Minibinder design against a mycothiol-dependent maleylpyruvate isomerase domain protein

The target was a bacterial protein containing a mycothiol-dependent maleylpyruvate isomerase metal-binding domain, and this sequence may be only part of it: MLDMFLKLDAKTRIPWFGPPMSAVSFATARLMETWAHGQDVVDALDVDRPGTERLRHVAHIGVLARPFSYQVHNKTVPDAAIRVELVSPAGAFWSWGDDETPNRVYGDALDFCLVVTQRRHLADTDLRIEGAAAEEWMTIAQTFAGPAGSGRQPGQFPKKR

The starting design was a 76-residue minibinder: QNYFTREFKIGGRSYFLQVRKENFSPESKKLVKRLKELLEEGPEENREEVMEVMEELIESVAENGDDDDDLLILIN

A model of the two together, with the target as the first chain:
């Protein structure tokens, strides 16, 4: 019992000032906003910014915001399941959704995060999209509150080869 | 899924709240209920308490082992 009380005290949130992990929605929404605005800066400077493993949180928000993405376009989210499979900048495999579905999104986590934050048009990424529900979602995805964003134009930021 | 959702503005900033509370602890459910009441009265008039209750809800979800995926807050 005493060890449990000491452990609980040692795990207080005092050393944690902005935990994206402990408060997924609010703290990670703040992280997503900062990351997306950072992309606007590097795009304006025509400089590349490599992804980091923190992109997992941006991608996770993108997945969770699927119902909102339809709502902001005055649509009802389809009942179809969507599987998302991403490769992280460090080569890790990240996935969301039921594996048994024809609706799928594959690719680099950076590309996915750029699309769902509307910092890239889908045509300027190497994402692979299968199924009508996934195709529709990737054209309307949005991870920021307020009205539907204007997005980017195809070819506005062509992927460098 | 069965989400409670609300769009609102505070100080010119847009918010979107999405909650699936059915499996939340009693403490988190009380905070959701209070948050709903404050938003119905007016988010701008109640801005300080709305922000406090949202922070308390985030903490309660984490501390009580509620599923983080059942709470989403978007901002702009």
């Amino acid at each position: 019992m005493l060890d449990m009380f000491l452990k609980l005290d040692a795990k207080t949130r005092i050393p944690w000032f902005g935990p994206p992990m402990s408060a997924v929605s609010f703290a990670t929404a703040r992280l997503m906003e900062t990351w997306a605005h950072g992309q606007d800066v590097v795009d304006a400077l025509d400089v590349d910014r490599p992804g980091t493993e923190r992109l997992r949180h941006v991608a996770h928000i993108g997945v969770l915001a699927r119902p909102f993405s339809y709502q902001v376009h005055n649509k009802t989210v389809p009942d179809a399941a969507i599987r998302v499979e991403l490769v992280s900048p460090a080569g890790a495999f990240w996935s969301w959704g039921d594996d048994e579905t024809p609706n799928r999104v594959y690719g680099d986590a950076l590309d996915f995060c750029l699309v769902v934050t509307q910092r890239r048009h889908l045509a300027d990424t190497d994402l692979r999209i299968e199924g009508a529900a996934a195709e529709e979602w990737m054209t309307i995805a949005q991870t920021f509150a307020g009205p539907a964003g204007s997005g980017r134009q195809p070819g506005q930021f062509p992927k460098k080869r | 899924q069965n989400y409670f959702t609300r769009e609102f503005k505070i100080g010119g900033r847009s918010y979107f709240l999405q909650v699936r509370k059915e499996n939340f602890s009693p403490e988190s459910k009380k905070l959701v209920k209070r948050l709903k009441e404050l938003l119905e009265e007016g988010p701008e008039e109640n801005r300080e308490e709305v922000m406090e209750v949202m922070e308390e809800l985030i903490e309660s979800v984490a501390e009580n082992g509620d599923d983080d995926d059942d709470l989403l807050i978007l901002i702009n």

The site combined a helical surface, including target F26, R30, E33, L64, F68 and Q71, with the target loop from T143 to P147. The binder's third strand, L72 to N76, lay across both, and its I75 made a backbone hydrogen bond with target A145. The second strand and second helix added contacts. All structures and binding outcomes here were computed, not measured. Each step made one replacement in the working design, the best sequence up to that point.

Step 1. E7T replaced a first-strand glutamate that grazed target F68. Predicted affinity stayed at baseline, and the working design was unchanged. Threonine made no steady target contact, although binder I75 picked up target A29. Trading the charge for a short, branched side chain apparently offered little.

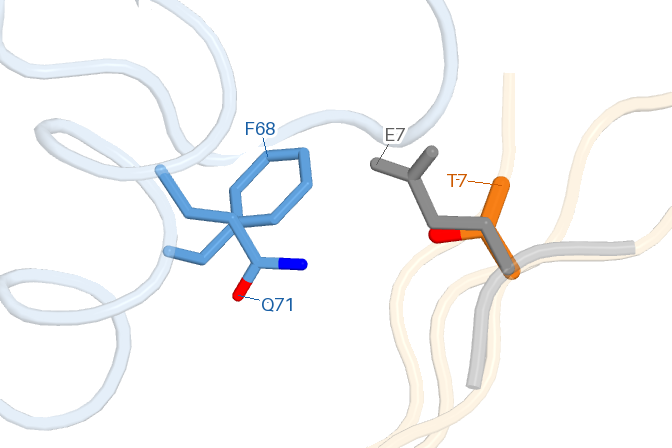
E7T near target F68 and Q71, with the old side chain gray, the new one orange and target residues blue. Here and below, any dashes link polar atoms that lie close in one sampled model; the discussion ignores those that don't recur across predictions.

Step 2. T5I replaced a first-strand threonine that lightly touched target Q71. Modelled binding was weaker than for the working design, so threonine stayed. Isoleucine packed on Q71, while contact with target F144 passed from binder N76 to L74. A hydrocarbon side chain may have been a poorer partner for the glutamine's amide than a hydroxyl.

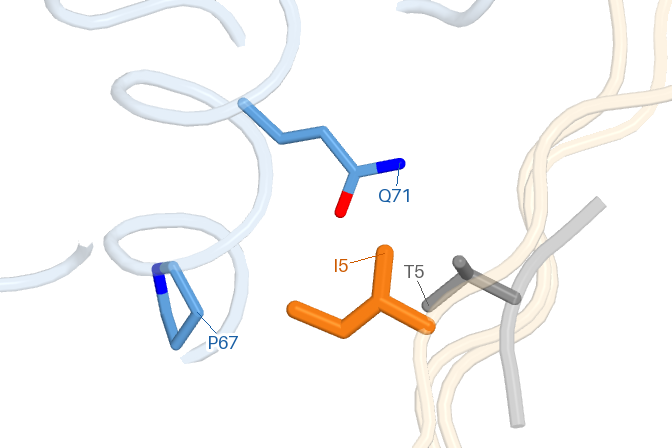
T5I beside target P67 and Q71.

Step 3. D68L replaced a binder loop aspartate that brushed target M21 and S22. It seemed not to matter for predicted binding and was not kept. The pose shifted and binder L74 reached target A65, but the new leucine found no steady partner, suggesting a peripheral position.

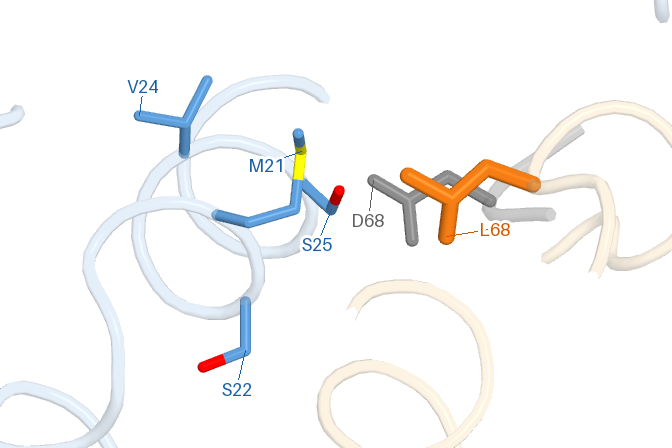
D68L with target M21, S22, V24 and S25.

Step 4. F16I replaced a second-strand phenylalanine that rested on target F68 and Q71. Computed target engagement fell sharply, and the replacement was dropped. The complex could not be modelled with confidence, leaving no reliable contacts to examine. Isoleucine branches next to the backbone and may have fitted badly here.

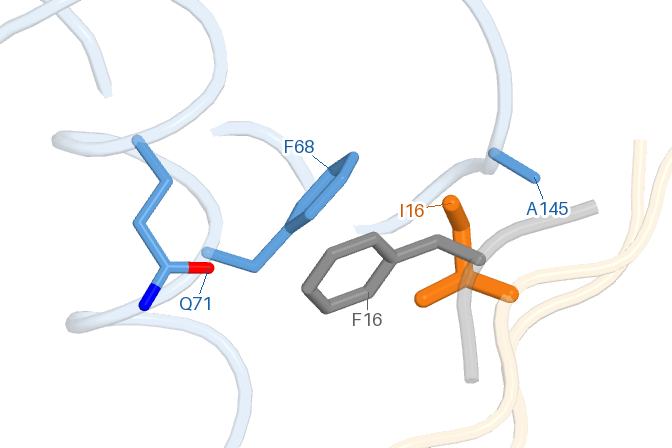
F16I with target F68, Q71 and A145.

Step 5. L72V shortened a third-strand leucine lying against target L64 and A65. The variant was predicted to be on par with the working design, which kept leucine. Valine held only L64, but in a shifted pose binder L74 gained target I61 and A65, and binder Q18 gained target P67. These contacts may have offset the loss.

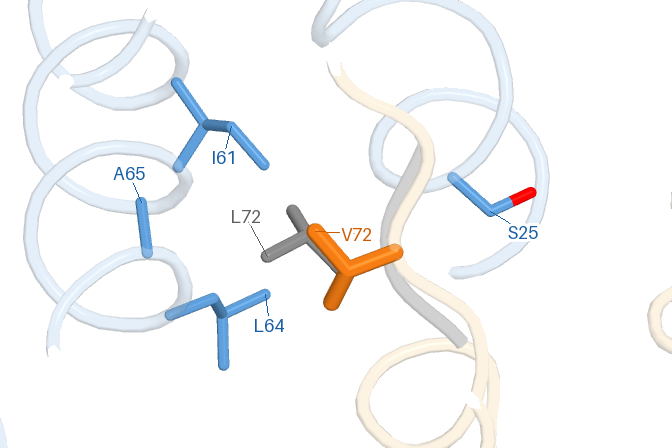
L72V with target S25, I61, L64 and A65.

Step 6. F16M returned to the phenylalanine on target F68 and Q71. Expected affinity held at baseline, and methionine was not adopted. It packed on target F68 and A145, while binder Y3, E7 and L74 gained target P67, F68 and F144, respectively. A flexible, unbranched chain could apparently stand in for the ring.

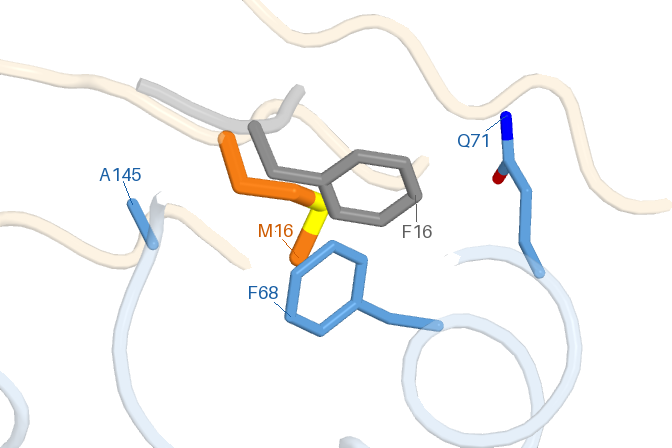
F16M with target F68, Q71 and A145.

Step 7. Q18I replaced a second-strand glutamine that hydrogen-bonded to the backbone of target L64. Binding was predicted to be weaker, so glutamine remained. No dependable pose emerged. Isoleucine's side chain cannot make that bond, and its branched shape may also have been a problem.

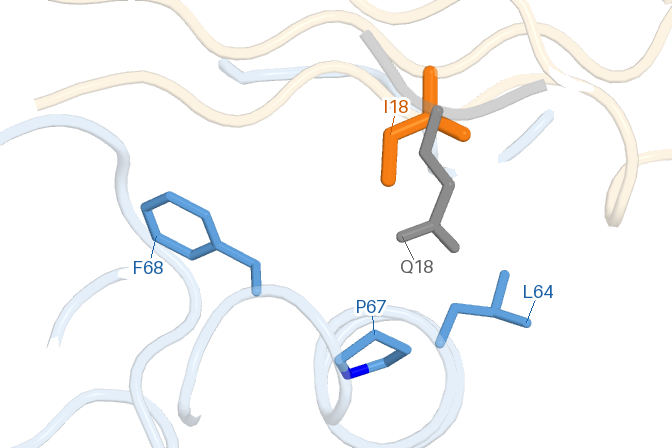
Q18I with target L64, P67 and F68.

Step 8. A62S added a hydroxyl to a second-helix alanine that just reached target S22. It appeared to make no difference to modelled binding and was set aside. Serine had no lasting target contact, so its hydroxyl seemingly went unused. Elsewhere, binder I75 gained target A29.

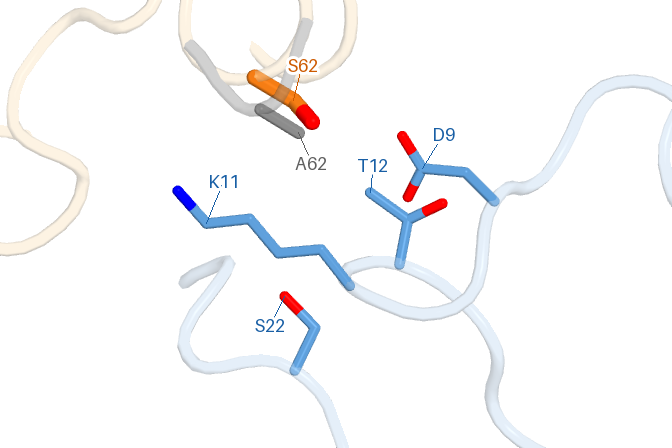
A62S with target D9, K11, T12 and S22.

Step 9. R13Q replaced a second-strand arginine that formed a salt bridge with target E33 but sat near the like charge of target R30. Predicted engagement was comparable, and arginine stayed. Glutamine only skimmed R30, while binder T5 gained a hydrogen bond to target Q71, and binder Q18 and I75 added packing. Losing an attraction and a repulsion together may have balanced out.

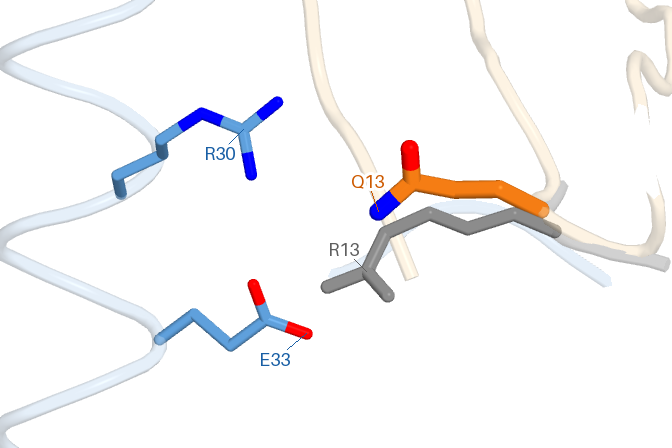
R13Q facing target R30 and E33.

Step 10. E7N revisited the glutamate at the edge of target F68. The variant was predicted to be a better binder and became the working design. Asparagine touched target F68 and Q71 only lightly, so contacts did not explain the gain. Since threonine had not helped, the amide may have mattered beyond simply removing the charge.

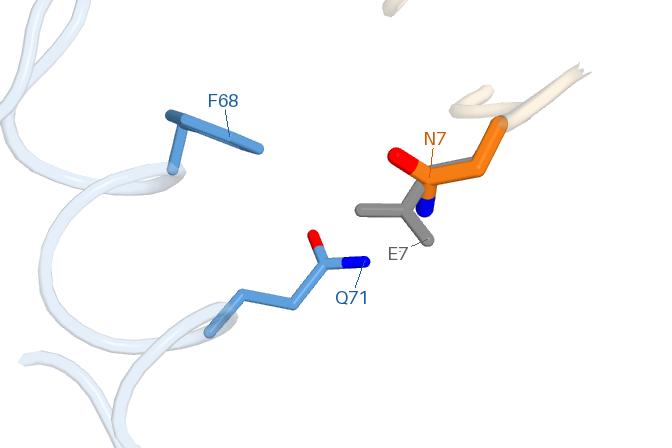
E7N near target F68 and Q71.

Step 11. E59Q neutralized a second-helix glutamate that had no steady target contact. Computed affinity remained at the level of the working design, which kept E59. Glutamine found no partner either, and the hydrogen bond from binder Q18 to target L64 disappeared. The charge seemed to contribute little at this stage.

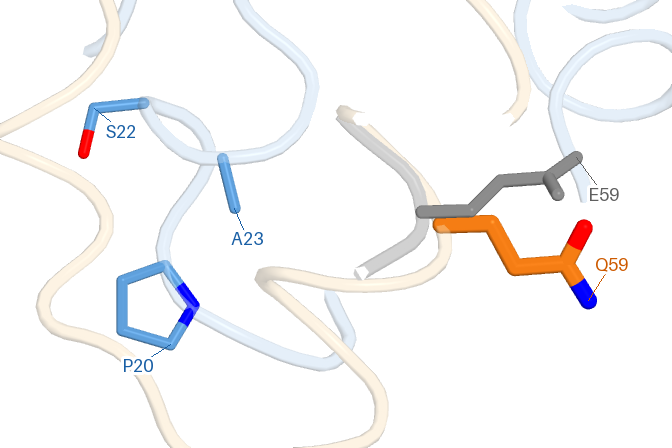
E59Q with target P20, S22 and A23.

Step 12. L74W enlarged a third-strand leucine that packed on target F68, T143 and A145. Predicted binding was far weaker, and the replacement was discarded. The binder could no longer be placed with confidence. The indole was probably too bulky for the space between the target's helices and loop.

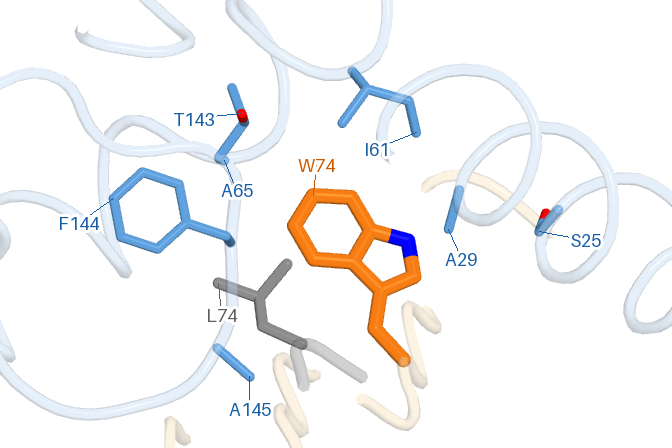
L74W with target A29, I61, A65 and T143 to A145.

Step 13. E55L replaced another second-helix glutamate without a steady partner on the target. It seemed to hurt modelled binding and was not kept. Leucine packed on target M21, and binder R13 no longer lay close to target R30. Neither change explained the loss, though this position may prefer a polar side chain.

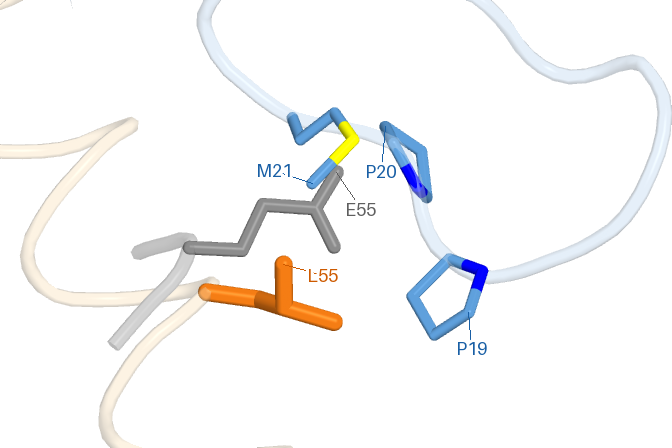
E55L beside target P19, P20 and M21.

Step 14. R13E reversed the charge of the binder arginine near target R30 and E33. Expected engagement was comparable to that of the working design, so arginine again stayed. Glutamate formed a salt bridge with R30 but lay close to E33, and binder I75 gained target F26. With both charges on the target, either sign seemed to meet offsetting attraction and repulsion.

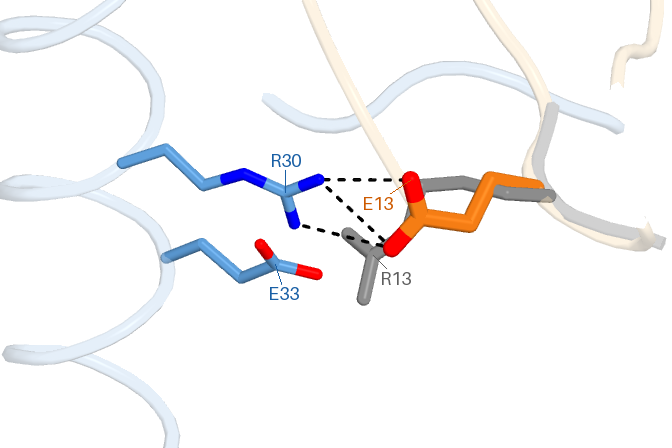
R13E facing target R30 and E33.

Step 15. N7Q lengthened the asparagine that brushed target F68 and Q71. The variant was predicted to bind about as well as the working design, which retained N7. Glutamine packed on target G146 and hydrogen-bonded to its backbone. Either amide appeared to suit the position, and the added bond brought no clear advantage.

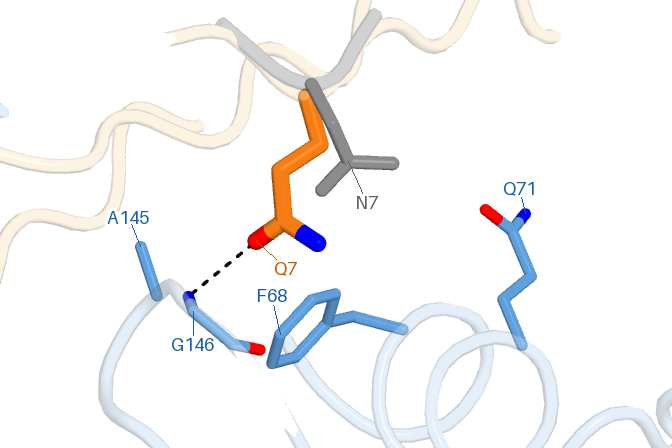
N7Q with target F68, Q71, A145 and G146.

Step 16. S14W replaced a second-strand serine that sat against target A145. It raised predicted affinity and joined E7N in the working design. Tryptophan covered target A145, G146 and P147. Binder N7 now packed on G146 and bonded to its backbone, and binder F16 reached A145. The small loop residues and proline ring probably offered a good surface for a broad, flat indole.

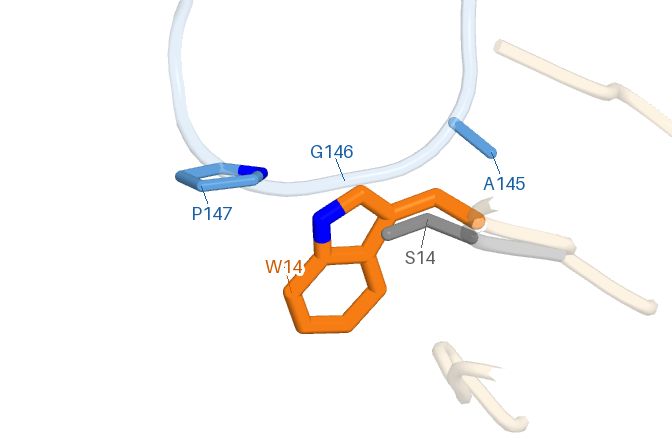
S14W against target A145, G146 and P147.

Step 17. Y15F removed the hydroxyl from a second-strand tyrosine in slight contact with target A145. Computed binding was weaker than for the working design, so tyrosine was retained. Phenylalanine made the same faint contact, leaving the decline unexplained. The hydroxyl may have mattered within the binder itself.

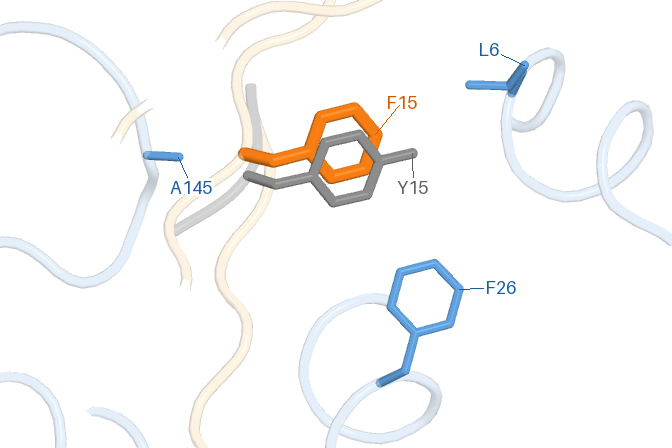
Y15F with target L6, F26 and A145.

Step 18. L74F replaced the leucine then nestled against target F68, T143, F144 and A145. It appeared to harm predicted binding, and leucine stayed. The ring packed on target A29 and I61 instead, and the pose shifted. Binder N7 gained target F68, but binder R13 and I75 lost target E33, and I75 lost its backbone bond to target A145. As with tryptophan, the aromatic side chain was probably too large, here displacing the strand.

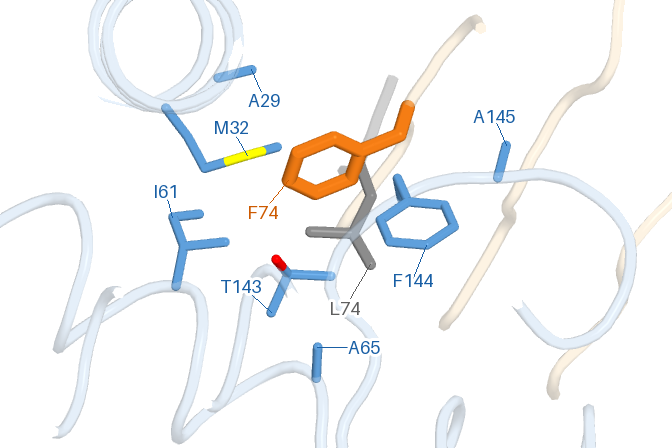
L74F with target A29, I61, A65 and T143 to A145.

Step 19. F16A removed the ring that by then lay on target F68 and A145. Predicted engagement improved greatly, and the replacement was kept. Alanine held both contacts, and binder N7 packed on F68. Binder T5 lost its hydrogen bond to target Q71, while binder R13 was no longer close to target R30. A small side chain may have let the strand settle more comfortably, consistent with methionine being tolerated and branched isoleucine faring badly. Those were tested before E7N/S14W, however, so alanine's benefit may have depended on that background.

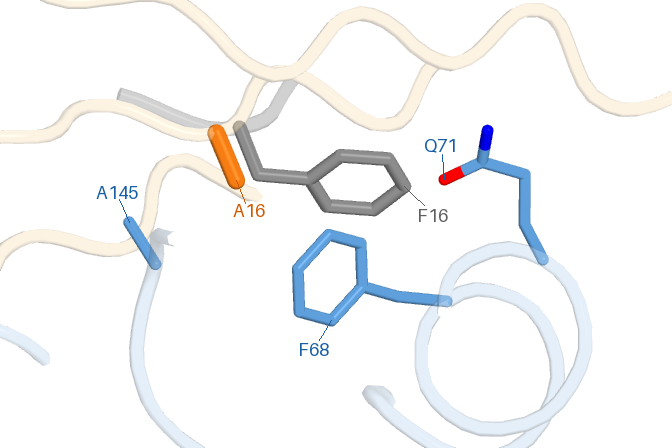
F16A with target F68, Q71 and A145.

The best design overall carried E7N/S14W/F16A and was predicted to bind far better than the start, with a confidently modelled interface: QNYFTRNFKIGGRWYALQVRKENFSPESKKLVKRLKELLEEGPEENREEVMEVMEELIESVAENGDDDDDLLILIN

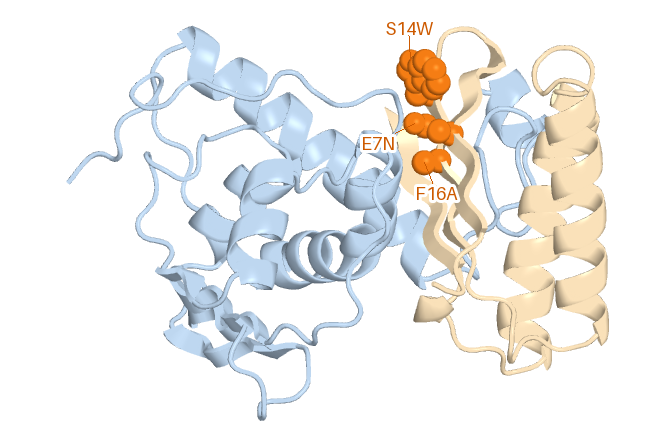
The final complex, with the target pale blue, the binder pale orange and the side chains changed from the start shown as orange spheres.

For this target, the predictions favored a hydrophobic third strand secured by hydrogen bonds from binder I75 and N76 to the backbone of target A145. Binder L72 covered target I61, L64 and A65, where valine was also tolerated, and binder I58 and I73 packed on target F26. Binder position 74 favored leucine, against target F68 and T143 to A145, over either aromatic replacement.

On the other strands, the predictions favored tryptophan at binder position 14 over target A145 to P147, alanine at 16 against target F68 and A145, and an amide at 7 near target G146. Glutamine at 18 bonded to the backbone of target L64 and F68. Charge at binder position 13 mattered little. Binder E59 ended in a salt bridge with the target's own R13, although its value was not retested.

The replacements to avoid were aromatics at binder position 74, isoleucine at 5, 16 or 18, leucine at 55 and phenylalanine at 15. Added hydrophobic contact alone did not reliably help: the predictions favored bulk over the target's A145 to P147 loop and a small side chain beside its F68.